# Mutating an antibody Fv against a cold-shock protein

The target is a cold-shock protein from Pseudomonadota: MHTRVCVARGSRGRTHRIQHEVIKDMQYGTVKWFNDAKGFGFISPEDGSADVFVHFSAINAKGFRSLQEGQRVSYQLTQGPKGAQASEVTIAAEA

The starting Fv, numbered sequentially along each chain, is: VH: QVQLVQSGAEVKKPGASVKVSCKASGYTFTSYVISWVRQAPGQGLEWMGVIYPGGDKDYAQKLQGRVTMTTDTSTSTAYMELRSLRSDDTAVYYCARYDLSRTDVWGQGTTVTVSS VL: DIQMTQSPSSLSASVGDRVTITCRASEDIYILLSWYQQKPGKAPKLLIYAASSLQTGVPSRFSGSGSGTDFTLTISSLQPEDFATYYCQQLWDSFTFGQGTKLEIK

The predicted pose of the binder on its target:
């Protein structure tokens, strides 16, 4: 599913364009906790902002969709009625 | 293949206790949560509580103090005991497997009748 | 405990109709909302989990939407086998059910 769809990265002021490609900024964070039985948990963003809800269905992984406390992840923010939720959650490699 | 089979119907007097069993098969019992739900005649579903792997429990506030949920991992069986029975505890009692924010497999139900 | 309020309590509809049932939570439950179908004398059957995810084996005419406190179950074209009672359940904390919606044939 494509995340809808923000501003395209394109020329500014060169040509007149009406379309925008939606590009969601990738965020990075560390899994604060994730309960395998319940299928959800929270991510602590690297930028220090408020914890972000993550549901197992938002995890980009084959097979069992789970996270472990302390894993570094990349994700996109999706605004819900009461706050941000993670989507497209992927385990990120450590440097 | 995944199956939850419950114990048979019970008739109890007020003040007694009832213990319903729920035997699991077709999956790794110790990896999943068991939820208990009841339904009084003609009424809606009422969540009673859950028991997690490892034995942690979470009970509905209304039933706190009267309910105990346990498991026996050697027989892959969950139990729900309700004490100090009243006539309004008359219901069909279900066990269900809780997994990943959903309750996907249900037992057949156990009718408990509380009457004088 | 989180209270779940379903609307309507009962509904009459004809085969082929589009049916919408709503569920409101007393506090934010994110997407942790399931929908069930129950026929008389039978255990409930899971239809939708995580607000909008269709359970395996459930016909695609069933769909769910919502997040936070307001949720909707839609049946796009009602079939004779869809006459039943429908329940929502929140799975954030204390896993409470809505009071149910009885769907009857008109």
């Amino acid at each position: 599913m494509h995340t809808r769809v923000c501003v395209a990265r394109g020329s500014r002021g060169r040509t007149h364009r009406i379309q925008h490609e939606v590009i969601k900024d990738m965020q990075y964070g560390t899994v604060k906790w994730f309960n395998d039985a319940k299928g959800f948990g929270f991510i602590s963003p690297e930028d220090g902002s408020a914890d972000v809800f993550v549901h197992f269905s938002a995890i980009n992984a084959k097979g069992f969709r789970s996270l472990q406390e302390g894993q570094r992840v990349s994700y996109q923010l999706t605004q819900g009625p009461k706050g941000a939720q993670a989507s497209e959650v992927t385990i990120a490699a450590e440097a | 293949q995944v199956q939850l089979v419950q114990s048979g119907a019970e008739v109890k007097k007020p003040g007694a206790s009832v213990k319903v069993s729920c035997k699991a098969s077709g999956y790794t019992f110790t990896s999943y949560v068991i939820s208990w739900v009841r339904q009084a005649p003609g009424q809606g579903l009422e969540w009673m509580g859950v028991i997690y792997p490892g034995g942690d429990k979470d009970y509905a506030q209304k039933l706190q103090g009267r309910v105990t949920m346990t498991t026996d991992t050697s027989t892959s069986t969950a139990y729900m005991e309700l004490r100090s029975l009243r006539s309004d505890d008359t219901a069909v009692y279900y066990c269900a497997r809780y997994d990943l924010s959903r309750t996907d497999v249900w037992g057949q139900g156990t009718t408990v009748t509380v009457s004088s | 405990d989180i209270q779940m309020t379903q609307s309507p309590s009962s509904l009459s509809a004809s085969v082929g109709d589009r049916v919408t049932i709503t569920c409101r939570a007393s506090e934010d439950i994110y997407i942790l909302l399931s929908w069930y179908q129950q026929k008389p004398g039978k255990a409930p059957k899971l239809l939708i989990y995580a607000a909008s995810s269709l359970q395996t084996g459930v016909p695609s005419r069933f769909s769910g939407s919502g997040s936070g406190t307001d949720f909707t179950l839609t049946i796009s074209s009602l079939q004779p086998e869809d006459f039943a009672t429908y329940y929502c359940q929140q799975l954030w904390d204390s896993f409470t059910f809505g009071q149910g919606t009885k769907l009857e044939i008109k």

All structures and binding outcomes here are computer predictions, not measurements.

## The loops facing target K38, F42 and F56

The first variant is heavy-chain Y52T. Judged against the starting design, its predicted hold on the target is much looser. Y52 lies against target K38, and the variant cannot be placed reliably on the target. A tyrosine ring can cradle a lysine's long hydrocarbon stem, which threonine is probably too short to reach.

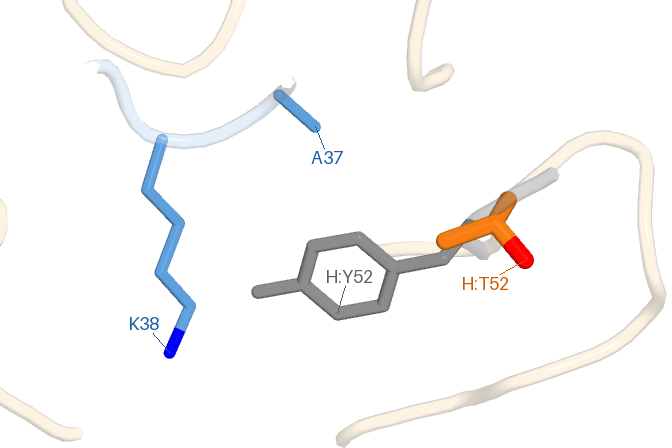
Heavy-chain Y52T is overlaid on the earlier pose near target A37 and K38, with the old side chain gray, the new one orange and target residues blue. Only one of the repeated predictions is pictured each time, with dashes for its possible hydrogen bonds; the discussion ignores those that don't recur across predictions.

Light-chain Y30T is predicted to bind more loosely than the starting design. Y30, in CDR-L1, rests on target F42 and F53. The variant's pose is uncertain, but a small, partly polar side chain would presumably leave these phenylalanines poorly covered.

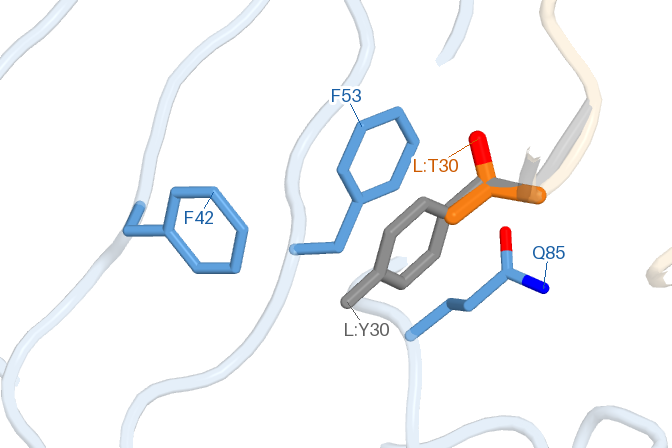
Light-chain Y30T is overlaid on the earlier pose near target F42, F53 and Q85.

For heavy-chain L100F, the prediction is worse binding. L100, in CDR-H3, touches target F56 and makes a backbone-to-backbone hydrogen bond with target A37. No dependable pose emerges with phenylalanine, whose rigid ring may be hard to accommodate while that bond is kept.

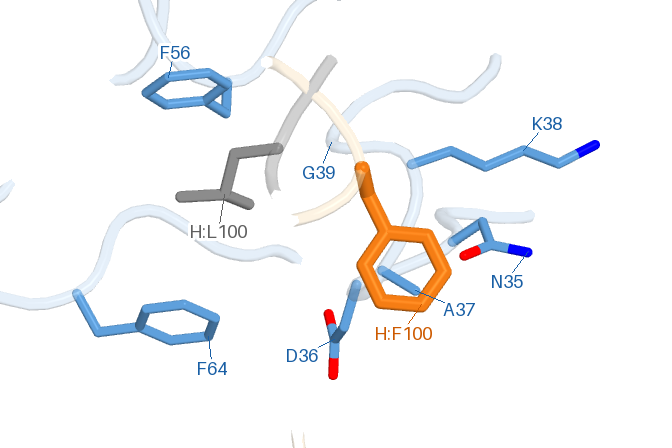
Heavy-chain L100F is overlaid on the earlier pose near target A37, G39, F56 and F64.

Light-chain Y30W brings a predicted loss of affinity, so the starting design remains the current lead. Tryptophan offers more aromatic surface to target F42 and F53, yet its pose is unresolved. With threonine also failing, the site seems sensitive to shape as well as ring chemistry.

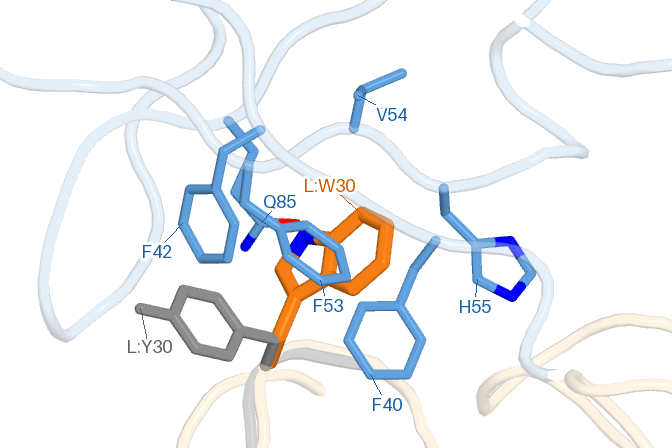
Light-chain Y30W is overlaid on the earlier pose near target F40, F42 and F53.

## The CDR-H3 tip and the light-chain loops

The binder bearing heavy-chain L100R is predicted to engage the target far more tightly, and it becomes the current lead. Arginine keeps leucine's contacts with target A37 and F56, reaches G39 and F64, and hydrogen-bonds to the backbone of R65. Heavy-chain Y52 now also touches target A37, and heavy-chain Y98 bonds to the target K38 backbone. Arginine probably suits this spot because its flexible stem can lie along the rings while its tip finds a polar partner.

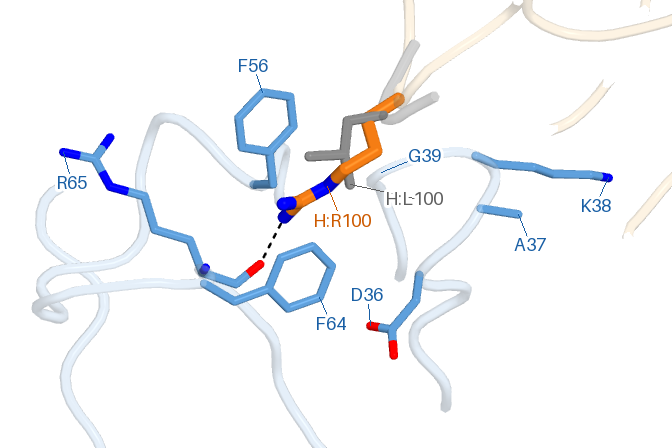
Heavy-chain L100R is shown with target A37, G39, F56, F64 and R65.

Against this new lead, light-chain I31S has a much weaker modelled grip. Serine gains a hydrogen bond to target Q85 but gives up isoleucine's contact with F53 and H55. Heavy-chain S101 also loses target H55, and heavy-chain Y98 loses its new hydrogen bond. The nonpolar bulk of I31 apparently helps seat both chains, and the polar contact does not compensate.

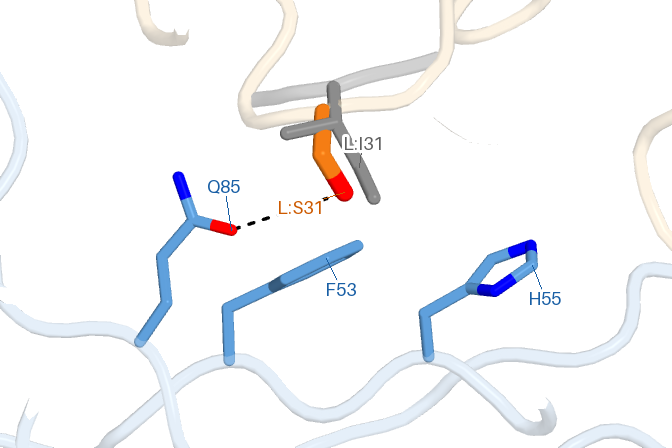
Light-chain I31S is shown with target F53, H55 and Q85.

Light-chain Y30D is expected to be a far looser binder than the current lead, and its placement is unclear. Aspartate replaces the ring against target F42 and F53 with a short, charged group, which is probably costly to strip of water beside nonpolar partners.

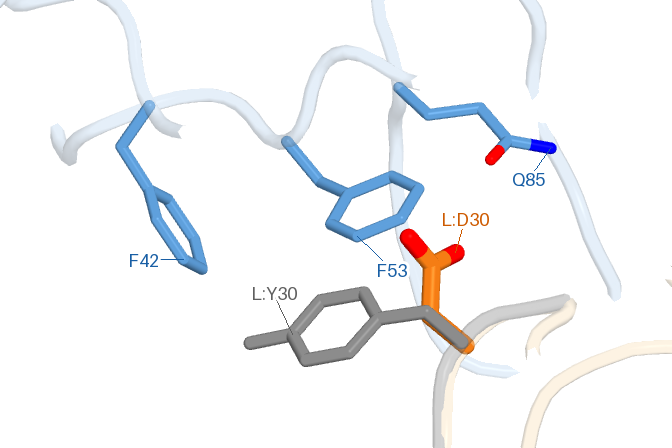
Light-chain Y30D is overlaid on the earlier pose near target F42, F53 and Q85.

Heavy-chain D99S with heavy-chain R100M is predicted to bind worse. Position 99 only grazes target A37 either way. Methionine keeps the backbone bond to A37 and the contacts with target G39, F56 and F64, but loses the hydrogen bond to R65. That suggests arginine's polar tip matters, although the two mutations are not separated.

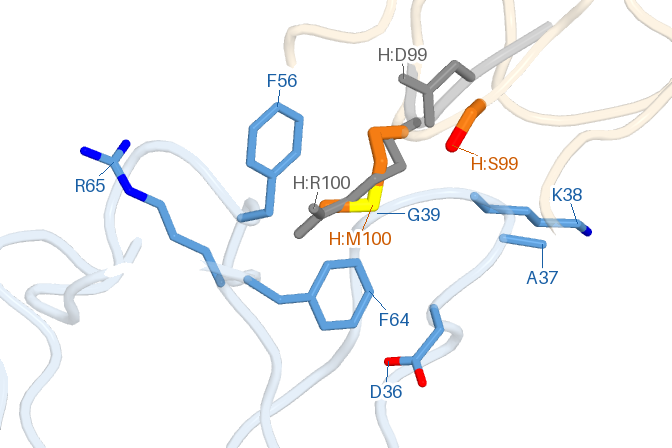
Heavy-chain R100M and D99S are shown with target A37, F56, F64 and R65.

Heavy-chain D99E with light-chain S53L gives a predicted affinity gain, and both are carried into the current lead. E99 still just brushes target A37, while L53 comes into faint contact with target S57. Heavy-chain R100 gains a salt bridge to target D36, whereas heavy-chain Y52 loses its A37 contact and Y98 its bond to the K38 backbone. The benefit may be indirect, through the salt bridge, and neither mutation can be credited alone.

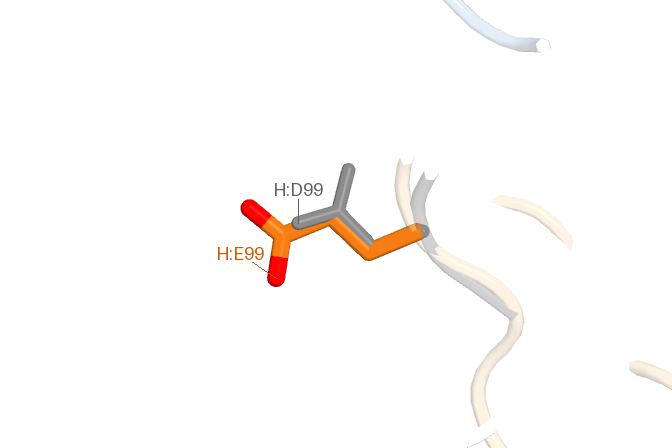
Heavy-chain D99E is shown with the earlier binder overlaid on the new pose and no target residue near enough to draw.

## Around target K38, F40 and H55

With heavy-chain D56E and light-chain L32R, the binder is expected to engage much less tightly than the current lead, and no trustworthy pose results. D56 has no lasting target contact, but L32 sits against target F40 and F53. A charge forced onto those rings is the likelier problem, though D56E may contribute.

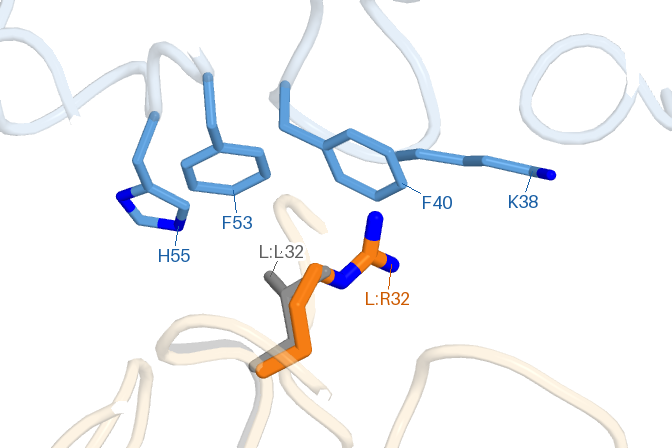
Light-chain L32R is overlaid on the earlier pose near target K38, F40, F53 and H55.

The predicted hold of heavy-chain Y98K is looser than the current lead's. Y98 leans on target K38, whereas lysine only skims A37 and K38. Heavy-chain Y52 regains target A37, but that is not enough. Losing the ring and putting like charges close together could both hurt.

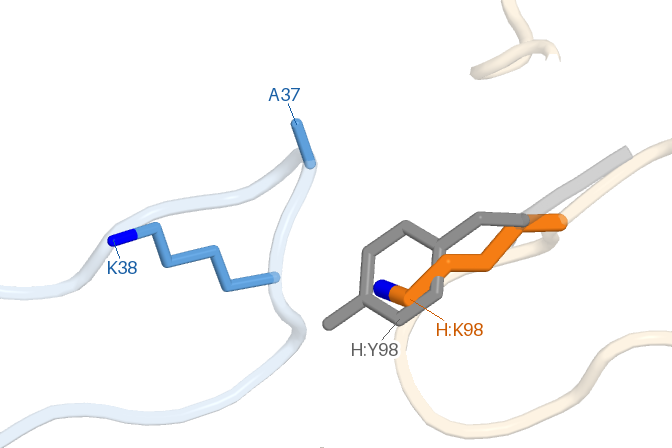
Heavy-chain Y98K is shown with target A37 and K38.

Heavy-chain S101Y with light-chain D93Y is computed to bind more weakly. S101 hydrogen-bonds to the target K38 backbone through both its own backbone and its hydroxyl, and also bonds to and touches target H55. Tyrosine trades all this for contact with K38 and F40, and heavy-chain Y98 slips off K38. Light-chain position 93 makes no steady contact either way, so the lost hydrogen bonds are the more plausible cause.

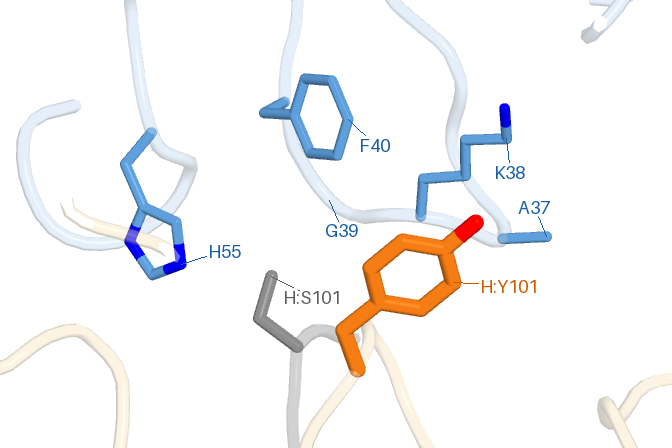
Heavy-chain S101Y is shown with target K38, F40 and H55.

For heavy-chain S101I with light-chain D93W, the prediction is much worse binding. The pose is too uncertain to read new contacts. Isoleucine has no hydroxyl for target K38 or H55 and may crowd the space serine occupies, though a share for D93W cannot be excluded.

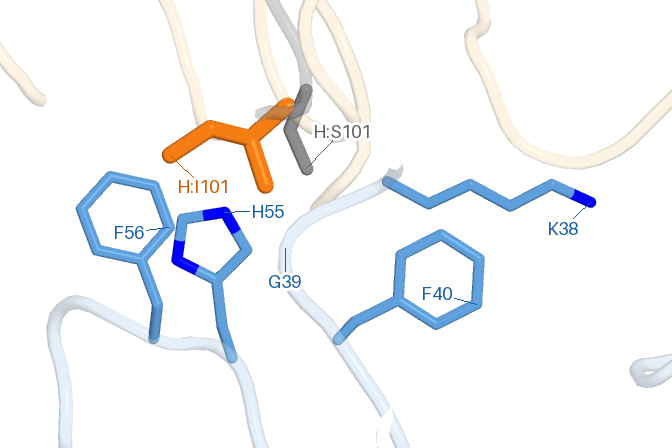
Heavy-chain S101I is overlaid on the earlier pose near target K38, F40 and H55.

Heavy-chain S101Y with light-chain Y49G shows a large predicted affinity loss. This time Y101 lies against target H55 and F56, again without serine's hydrogen bonds, and heavy-chain Y98 again loses K38. Glycine also removes the framework tyrosine's faint touch on target F56. The drop exceeds that of the earlier S101Y variant, hinting that Y49 may support neighbouring loops.

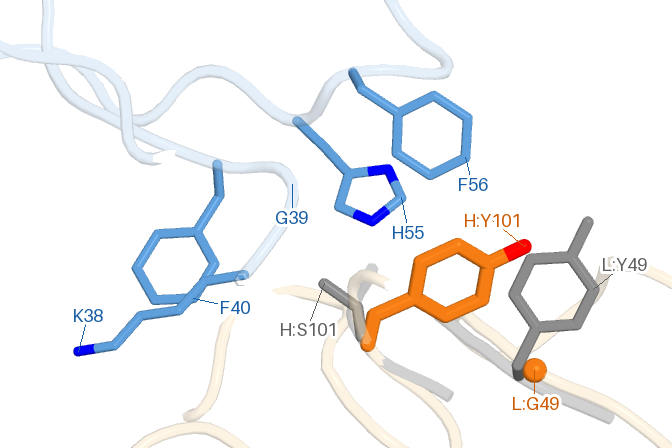
Heavy-chain S101Y and light-chain Y49G are shown with target K38, H55 and F56.

The binder carrying heavy-chain S101P and light-chain Y30N is modelled to engage far less tightly, without a settled pose. Proline lacks both the hydroxyl and the backbone NH that could donate hydrogen bonds to the target, and asparagine removes the ring facing target F42 and F53. Either could explain the result.

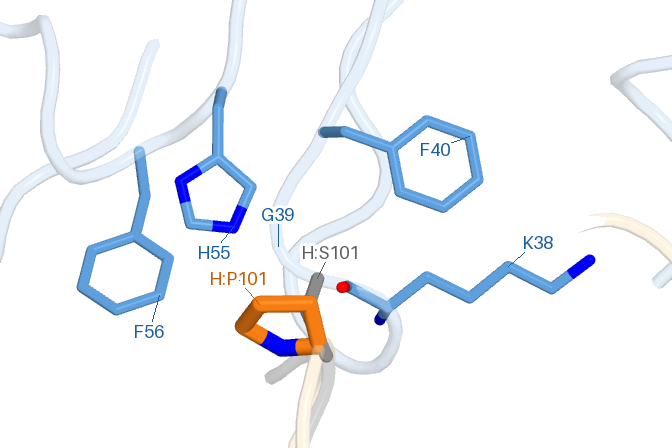
Heavy-chain S101P is overlaid on the earlier pose near target K38, G39 and H55.

## The edges of the interface

Compared with the current lead, light-chain D93S has a predicted hold that is neither firmer nor looser, and it is not kept. Neither side chain at this CDR-L3 position contacts the target consistently, so its charge appears to matter little.

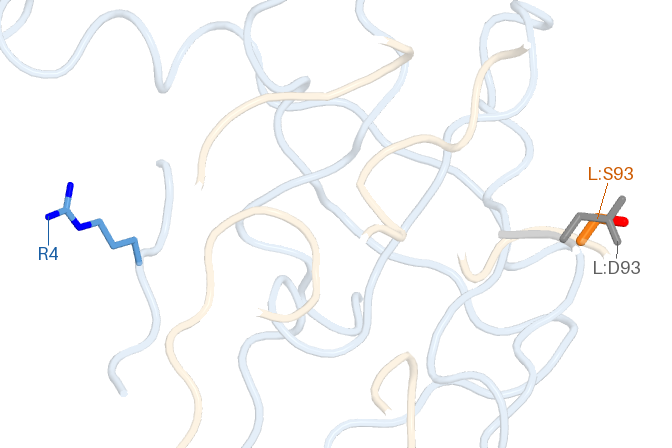
Light-chain D93S is shown with target R4.

Heavy-chain D56V with light-chain A50Q is expected to bind far more loosely than the current lead, and its position on the target is undetermined. D56 has no steady contact, while A50 just reaches target H55. Glutamine might crowd that histidine, but D56 is also mutated in another variant predicted to be much weaker, so an indirect role for it remains possible.

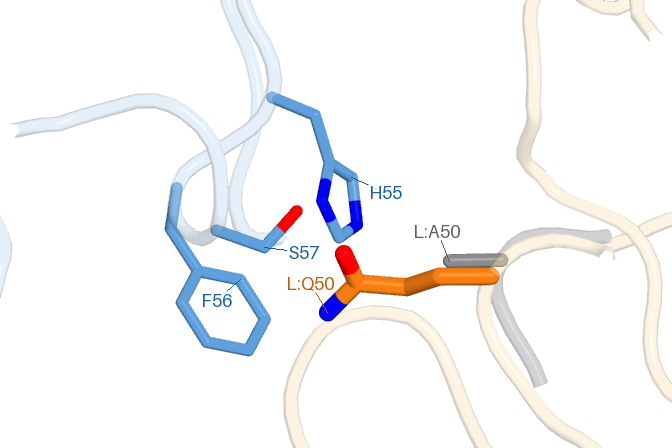
Light-chain A50Q is overlaid on the earlier pose near target H55, F56 and S57.

For heavy-chain S31D with light-chain D93S, the prediction is essentially no change, and the current lead stands. Neither position holds a target contact before or after, consistent with both lying outside the binding surface.

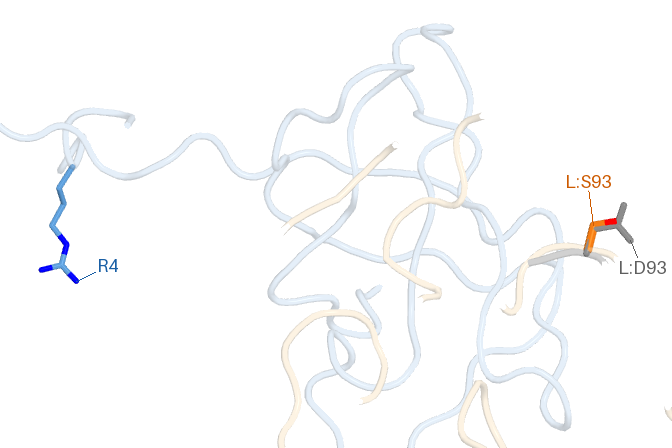
Light-chain D93S is shown for this variant with target R4.

## What the target asks of a binder

The best design carries heavy-chain D99E and L100R with light-chain S53L. It is predicted to bind far better than the starting design, with moderate confidence in the modelled interface.

Its sequence is: VH: QVQLVQSGAEVKKPGASVKVSCKASGYTFTSYVISWVRQAPGQGLEWMGVIYPGGDKDYAQKLQGRVTMTTDTSTSTAYMELRSLRSDDTAVYYCARYERSRTDVWGQGTTVTVSS VL: DIQMTQSPSSLSASVGDRVTITCRASEDIYILLSWYQQKPGKAPKLLIYAASLLQTGVPSRFSGSGSGTDFTLTISSLQPEDFATYYCQQLWDSFTFGQGTKLEIK

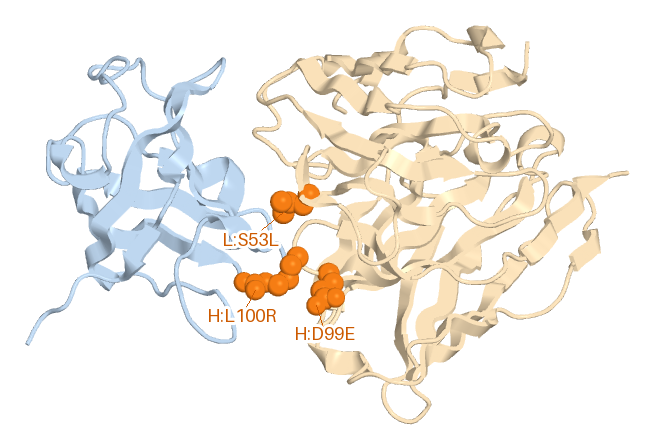
The final complex is shown with the target pale blue, the binder pale orange and the side chains that differ from the start as orange spheres.

The predictions favor aromatic and aliphatic cover for the target's exposed rings. Light-chain Y30, I31, L32 and W92 share this job across target F40, F42, F53 and H55, although W92 is never varied. Heavy-chain Y52 and Y98 supply rings against target K38.

In CDR-H3, they favor hydrogen bonding combined with a close fit. Heavy-chain position 100 does best with arginine, whose stem lies along target F56 and F64 while its tip reaches D36 and the R65 backbone. Heavy-chain position 101 appears to need a small hydroxyl side chain for the K38 backbone and H55, although it is only ever mutated alongside another residue.

They disfavor small polar or charged residues against the target's phenylalanines, tryptophan at light-chain 30, phenylalanine at heavy-chain 100, lysine at heavy-chain 98, and bulk or proline at heavy-chain 101. Light-chain D93S and heavy-chain S31D appear tolerated, but offer no predicted gain.